Designing a nanobody against a probable arsenate reductase

The target was a probable arsenate reductase from Pseudobdellovibrionaceae.

Target sequence: MTWVLLHNPSCSKSREAIEALRSIEGLEVRKYLEDPLDEAELRSLIQKLGTPVSSLVRTKEALFTEAPFDVNSTEKVIQHLAKKPKLMERPILIGSKAAAIGRPFEKIQELLEKN

Starting nanobody, numbered sequentially rather than by an antibody scheme: QWQLVESGGGLVQAGGSLRLSCTASGFTFPLAWMGWYRQTAGNEREWVALIVTNGFAIYADSVKGRFTISRDNAKNTVYLQMNSLKPEDTAVYYCTARELTRTGGRSKKYWGQGTPVTVSS

Predicted complex (target, then binder):
């Protein structure tokens, strides 16, 4: 089984997540600012998250406040995050059937438990 | 299989300290993620801290800097050192354990019966 951690090294919560998850077998780390998700990958992520799509967008970021868009529109979120990956919330752990935003980190713990 | 027994709870004045212990009986303690939750009456359990197999610890924002989780694999024991306690820390504290399988993420979470902590103002 492969887990993918969407990671931003400049984010303290993302650094905490990678340190906690180092022992998980089959973990792949993707630095999504250097290797952004395309629209197909974002659509898959949104389906796996199962949360409101607005939870993916960092609305307090300057890049958002300078050019806002409807965060309740799945298509708008996909289009904007594909072009501006800095707007994406992090860290995110992606499994085969589900994904979680690690804020708080407990959400990632819950994903791993799958009870 | 897993049994978790908490101890060390009690009554303490605000600003004080307590050290909680949780002893596990099971065969794979060094391979388990250990943690603490707390619960007040009528509310959902709130996550407090996690310590993973290599000893790296993560805390809820509400306790970071005041609480320290640690583990002693030789004694199958996890600890929660609680300093600078506040009345809002009053709760029943539960130890948790989660053993990850080789397939990852198909683990069962185990709970202790809880140890009450009361922080008086």
């Amino acid at each position: 089984m492969t887990w993918v951690l969407l990671h931003n090294p400049s984010c303290s919560k993302s650094r905490e997540a990678i340190e906690a998850l180092r022992s998980i077998e089959g973990l792949e780390v993707r630095k999504y600012l250097e290797d952004p998700l395309d629209e197909a990958e974002l659509r898959s992520l949104i389906q796996k998250l199962g949360t409101p799509v607005s939870s993916l967008v960092r609305t307090k970021e300057a890049l958002f406040t300078e050019a806002p868009f409807d965060v309740n529109s799945t298509e708008k979120v996909i289009q904007h995050l594909a072009k501006k990956p800095k707007l994406m919330e992090r860290p995110i752990l992606i499994g085969s059937k589900a994904a979680a935003i690690g804020r708080p980190f407990e959400k990632i713990q819950e994903l791993l438990e799958k009870n | 299989q897993w049994q978790l027994v908490e101890s060390g709870g009690g009554l303490v004045q605000a600003g004080g300290s307590l050290r909680l212990s949780c002893t596990a009986s099971g065969f794979t303690f060094p391979l388990a993620w250990m943690g603490w939750y707390r619960q007040t009456a009528g509310n959902e359990r709130e996550w407090v801290a996690l310590i993973v197999t290599n000893g790296f610890a993560i805390y809820a924002d509400s306790v970071k800097g005041r609480f320290t989780i640690s583990r002693d694999n030789a004694k199958n024991t996890v600890y929660l050192q609680m300093n600078s306690l506040k009345p809002e820390d009053t709760a029943v504290y539960y130890c948790t354990a989660r053993e990850l399988t080789r397939t990852g993420g198909r683990s069962k979470k185990y709970w202790g019966q809880g140890t009450p902590v009361t922080v008086s103002s």

All structures and binding outcomes described here were computed, not measured.

The first mutant was K108H, and its predicted effect was neutral. Position 108 sat in the binder's CDR3 loop, where neither lysine nor histidine kept up a contact with the target, so there was probably little to gain or lose. The binder's W33 slipped away from target L21 at no apparent cost. The starting sequence remained the best design so far.

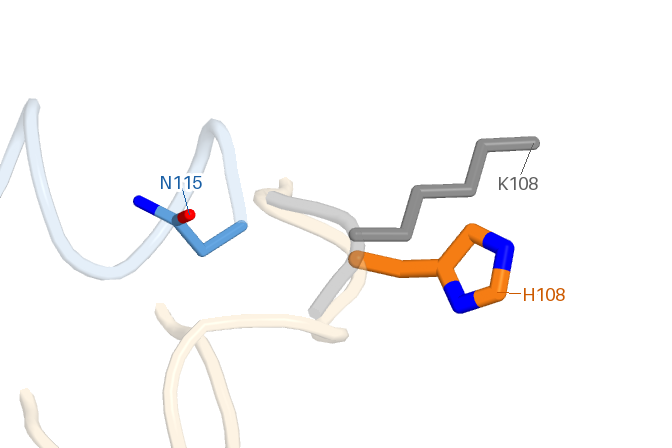
K108H beside target N115, with the old side chain in gray, the new one in orange and the target in blue. These views use one predicted model apiece and draw its polar contacts as dashes; only those that persist from model to model count as bonds in the text.

Under L100I, also in CDR3, predicted affinity held steady. Leucine had rested against target I24 and isoleucine did the same, while the binder's W33 picked up a contact with target Q109. The two side chains are equal in size and similarly hydrophobic, which likely made them interchangeable here. Leucine stayed.

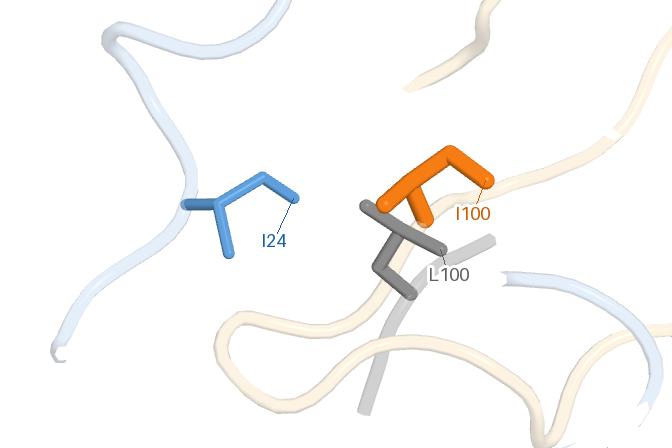
The L100I substitution with target I24.

The R98P mutant was predicted to bind about as well as the best design so far. This CDR3 arginine had lain against target E113 and formed a salt bridge with it, whereas proline made no lasting contact. Elsewhere in the binder, W33 gained target Q109 and I58 lost target E16. The salt bridge may have been worth little, as is common for charged pairs that compete with water. The substitution was not kept.

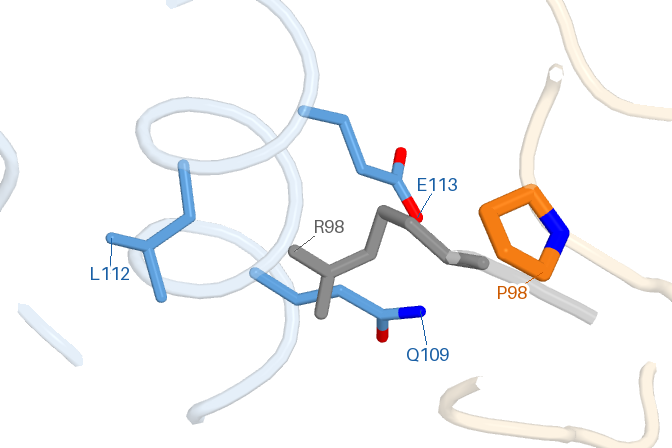
R98P with target Q109, L112 and E113.

When the binder took on V52W in CDR2, its predicted engagement with the target was severely impaired. Valine had sat against A20 on a target helix, but with tryptophan the binder could not be placed reliably. Alanine lets a partner come very close to the helix backbone, and there was probably no room for a double ring. Valine was retained.

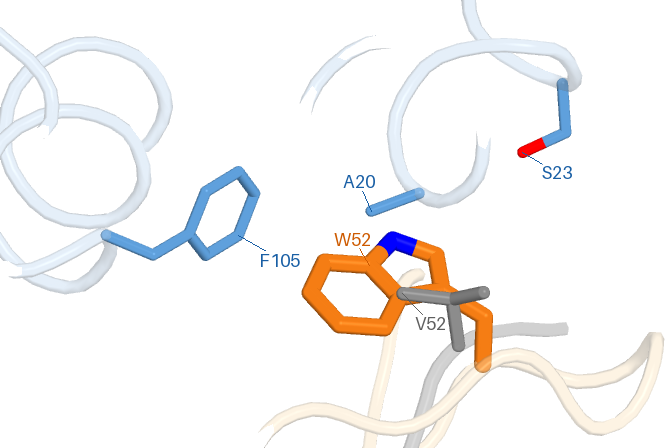
V52W laid onto the earlier design's pose, with target A20, S23 and F105.

V52Y was a large predicted setback. Tyrosine replaced the same valine facing target A20, and again no trustworthy binding arrangement emerged from which to read new contacts. Together, the two aromatic mutants suggested that this spot needed a compact side chain, and V52 stayed.

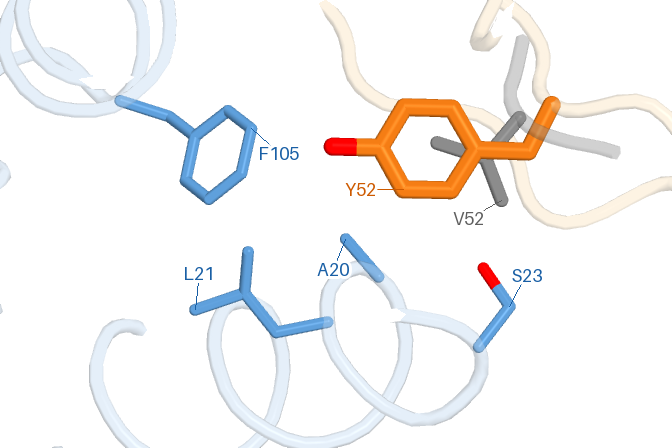
V52Y overlaid on the earlier design's pose, with target A20, L21, S23 and F105.

Under R106M in CDR3, predicted affinity went up sharply. Arginine had found no stable partner. Methionine settled against target L112, and the backbones of the two residues formed a hydrogen bond. Nearby, the backbone of the binder's G104 gained a hydrogen bond to target W3.

A flexible, nonpolar side chain suits a leucine neighbor, and it plausibly helped seat this stretch of the loop on the target. That appeared to outweigh the losses: binder K109 gave up its packing and salt bridge with target E113, and binder W33 lost target L21. This mutant became the best design so far.

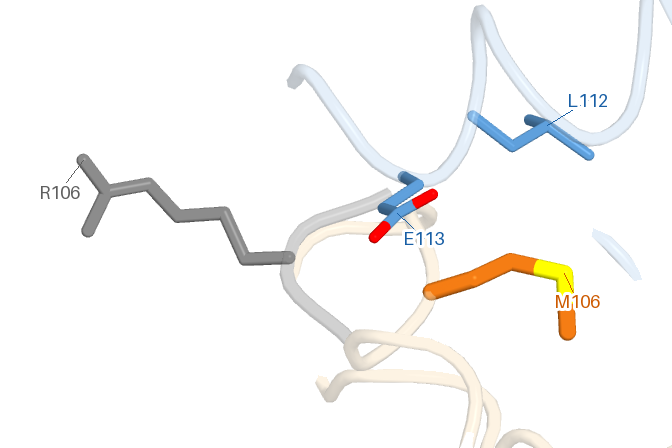
R106M with target L112 and E113, the old binder laid onto the new pose.

Next, T53I was set against that new best design, and the two were predicted to bind about equally. Threonine in CDR2 had only grazed target S23, while isoleucine made fuller contact. The binder's R98 also lost a hydrogen bond to the backbone of target Q109. A small polar serine probably offered little reward for extra hydrophobic surface, and the substitution was dropped.

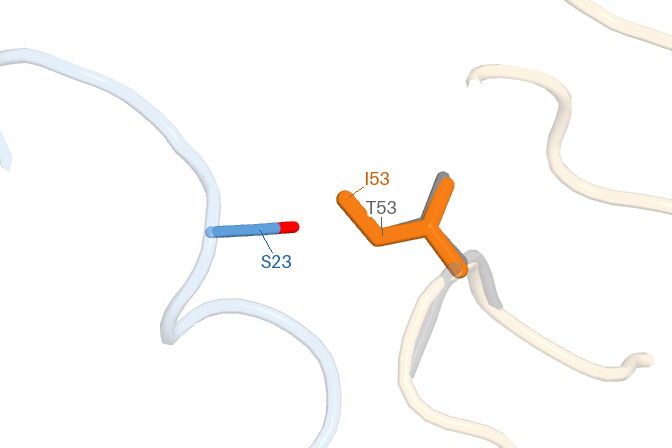
The T53I substitution beside target S23.

With R102K, the binder's modelled engagement was preserved. Arginine and lysine at this CDR3 position each just brushed target E25, and binder R98 again lost its hydrogen bond to the backbone of target Q109. Exchanging one long, positive side chain for another at so light a contact seemed to matter little. Arginine stayed.

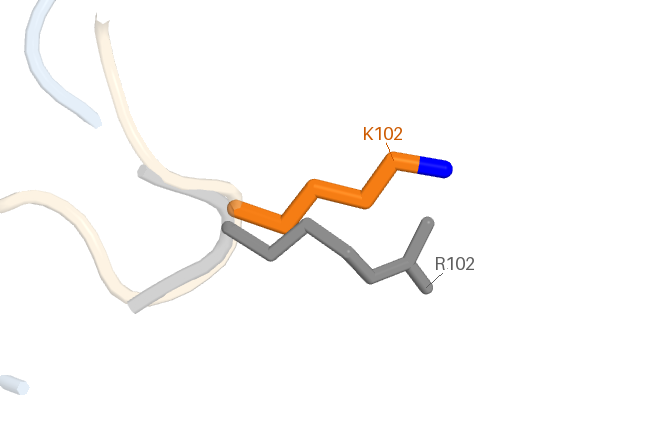
R102K, with no target residue near enough to be drawn.

F56L amounted to a predicted setback. The CDR2 phenylalanine had spread across target E16, E19 and A20, but leucine reached only E19 and A20, and the binder's I58 lost its own contact with A20. The broad ring may have covered this helix surface better, although contact lists alone could not establish that as the cause. Phenylalanine was kept.

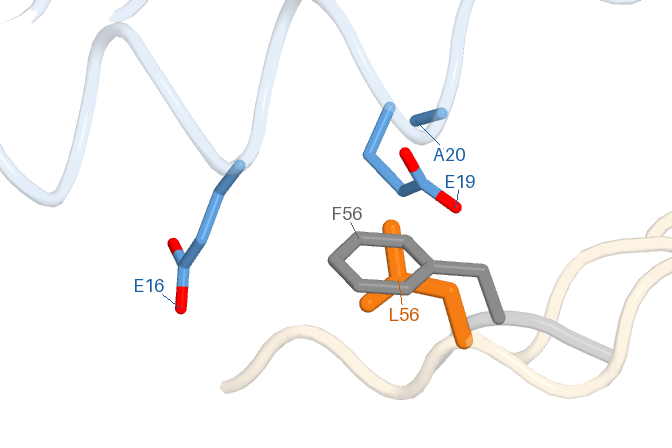
F56L with target E16, E19 and A20.

Under L50F in CDR2, computed affinity went down. Phenylalanine kept leucine's contacts with target F105 and Q109 and added A20, while binder M106 also reached Q109. Other binder residues lost ground, however: W33 parted from target L112, W47 from target E106, and R98 from its hydrogen bond to the Q109 backbone. The larger ring may have wedged its neighbors out of position, and it was not carried forward.

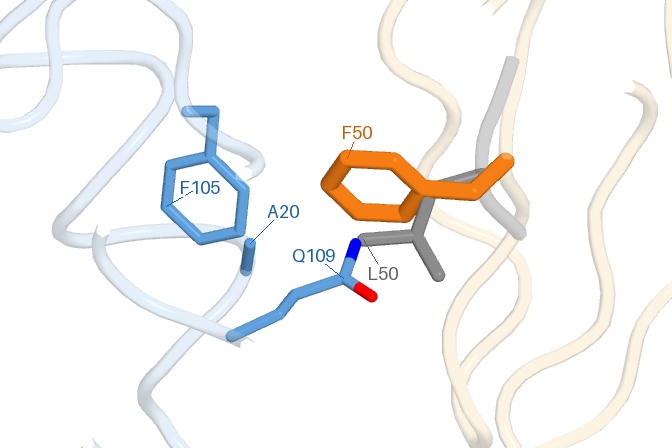
L50F with target A20, F105 and Q109.

The I58F mutant was predicted to bind far more weakly than the best design so far. Isoleucine in CDR2 had bridged two target helices, touching E16 and A20 on one and F105 on the other. With phenylalanine, the modelled complex was too uncertain to interpret. A rigid ring was probably too large for that junction, and isoleucine remained.

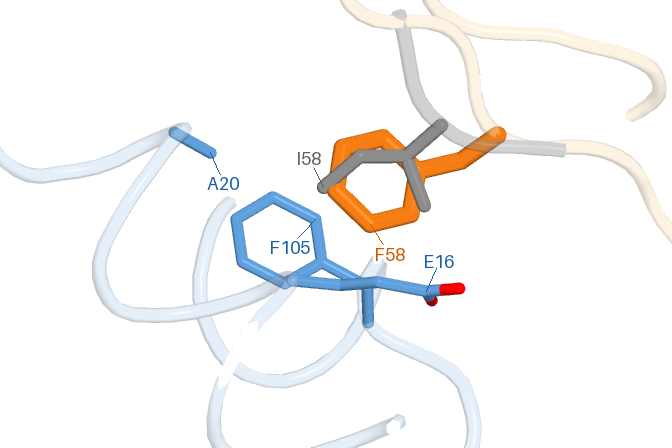
I58F with target E16, A20 and F105.

Once the binder took on G105T in CDR3, its expected engagement was enhanced. The residue's own contacts did not explain this, since glycine had skimmed target W3 and L112 and threonine skimmed only L112. The gains lay along the loop, where L100 met target I24, and R102 leaned on target E25 and formed a backbone-to-backbone hydrogen bond with it.

Replacing a flexible glycine may have steadied CDR3 in a useful shape. Although binder W33 lost target L112, and binder F56 and I58 lost target A20, G105T joined R106M in the best design so far.

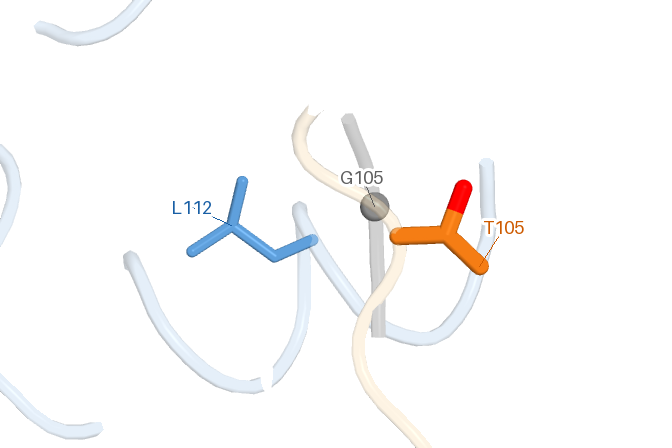
The G105T substitution with target L112.

L100Y was a major setback in the predictions. Leucine had by now been touching both I24 and L112 of the target. Tyrosine kept I24, lost L112 and formed a hydrogen bond to the backbone of target E25, while binder R102 lost its backbone bond to that residue.

The changes spread through the binder: W33 traded target A20 and Q109 for L112, F56 regained A20, and R98 met Q109. A long ring with a polar tip likely disturbed a site where leucine and isoleucine had both fitted. Leucine was retained.

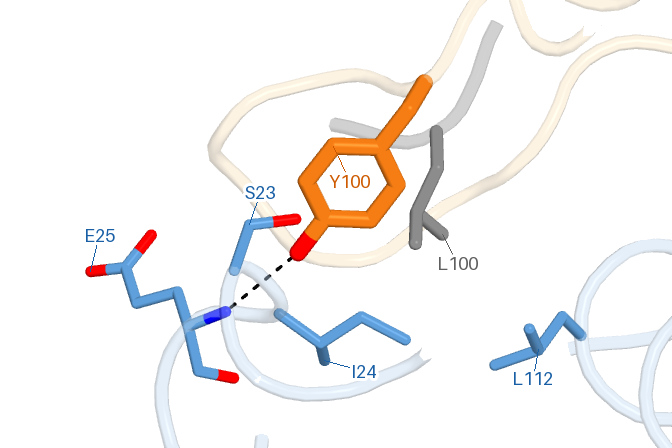
L100Y with target S23, I24, E25 and L112.

Under L50V, predicted affinity rose. Valine touched target F105 and Q109 just as leucine had, so the contacts did not account for the gain. Size offered a possible reading: phenylalanine had fared worse than leucine and valine fared better, as though less bulk let the surfaces sit together more comfortably. L50V was added to the best design so far.

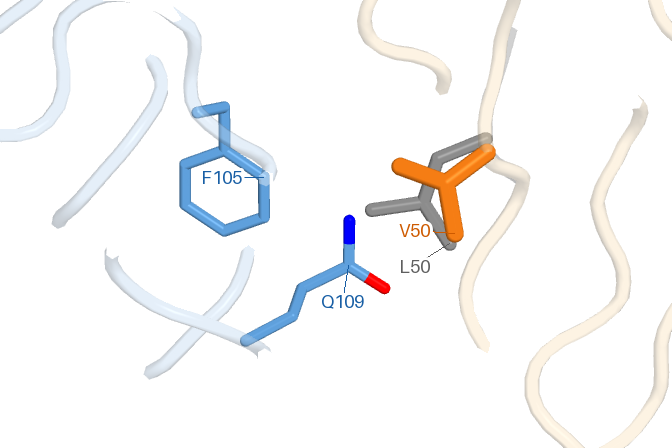
L50V with target F105 and Q109.

The T105H mutant and the best design so far were predicted to bind about the same. Threonine had made glancing contact with target L112, and histidine was similarly tentative with L112 and E113. This fitted the idea that replacing glycine mattered more at position 105 than any specific side-chain interaction. Threonine stayed.

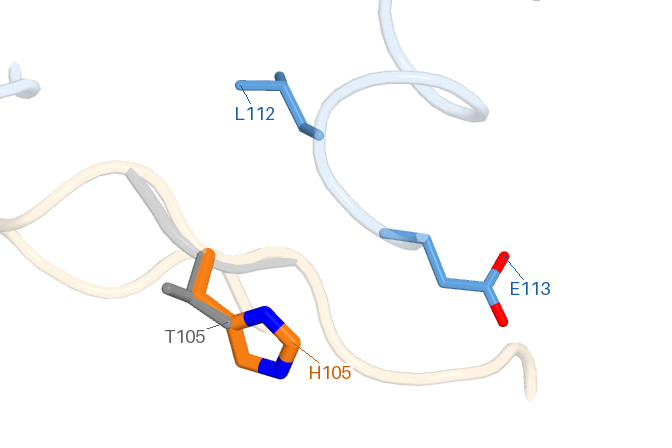
T105H with target L112 and E113.

With F56I, predicted engagement was preserved. Phenylalanine had covered target E16, E19 and A20 in this design, whereas isoleucine touched only E19. The binder's N54 gained a hydrogen bond to the backbone of E19, and its K64 came near the like-charged target K13.

Isoleucine thus covered less than leucine had, yet escaped the penalty, so coverage alone could not explain position 56. The new hydrogen bond may have compensated, or the substitutions adopted in between may have changed the setting. F56 was kept.

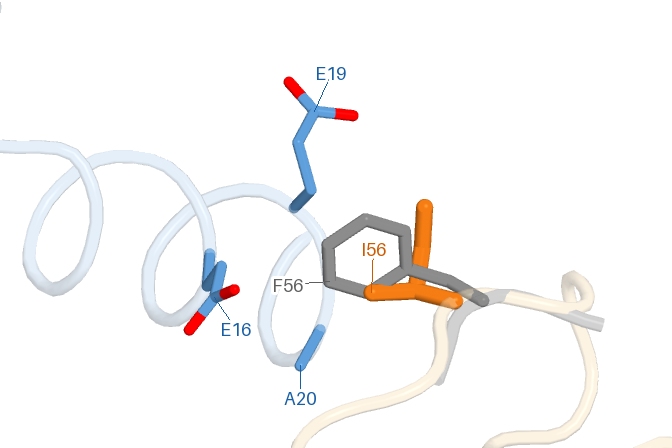
F56I with target E16, E19 and A20.

M106Y came out as a predicted setback. Methionine had lain along target Q109, L112 and E113, with its backbone bonded to that of L112. Tyrosine still touched L112 and E113 but lost Q109 and the hydrogen bond.

Around it in the binder, the backbone bond to target W3 passed from G104 to T103, T105 met target N115, L100 left target I24, and W33 exchanged target A20 for L112. The stiff ring probably shifted a loop that methionine had allowed to lie close. Methionine remained.

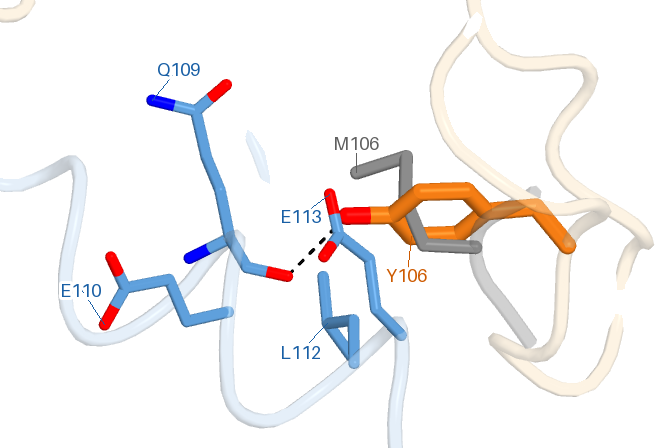
M106Y with target Q109, E110, L112 and E113.

The best design overall carried L50V, G105T and R106M. It was predicted to bind far better than the starting nanobody, and its interface was modelled with confidence.

Final sequence: QWQLVESGGGLVQAGGSLRLSCTASGFTFPLAWMGWYRQTAGNEREWVAVIVTNGFAIYADSVKGRFTISRDNAKNTVYLQMNSLKPEDTAVYYCTARELTRTGTMSKKYWGQGTPVTVSS

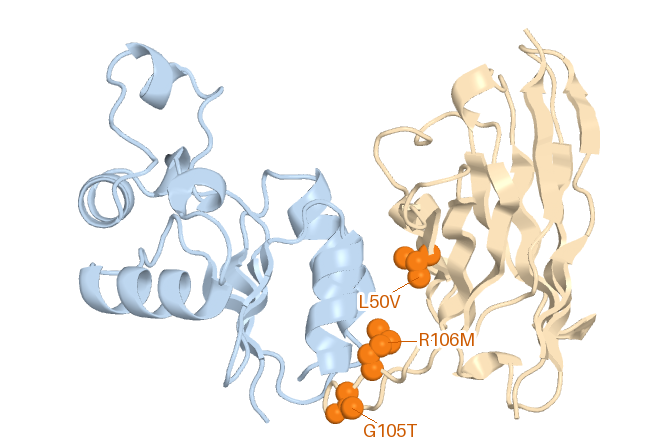
The whole final complex, with the target in pale blue, the binder in pale orange and the side chains that differ from the start as orange spheres.

Against this target, the predictions favored a closely fitted hydrophobic center over target A20, F105 and Q109, supplied by the binder's W33, W47, V50, V52 and I58. The tryptophans were never varied, but positions 50, 52 and 58 did best with compact, branched side chains. Beside them, position 56 accepted phenylalanine or isoleucine, while leucine fared worse in an earlier design.

In CDR3, the predictions favored flexible, nonpolar methionine at 106 against target L112, leucine or isoleucine at 100 against target I24, and threonine or histidine in place of glycine at 105. In the final model, the loop's backbone formed hydrogen bonds with target W3, E25 and L112.

Polar side chains completed the interface. Binder Y37 formed a hydrogen bond with target E106, and binder D61, K64, R98, R102 and K109 formed salt bridges with target K13, E16, E113, E25 and E110, respectively. Most went untested, and the substitutions at 98 and 102 changed little, as did those at 53 and 108. The clearest thing to avoid was new aromatic bulk at 50, 52, 58, 100 or 106, where every ring tried lowered predicted binding.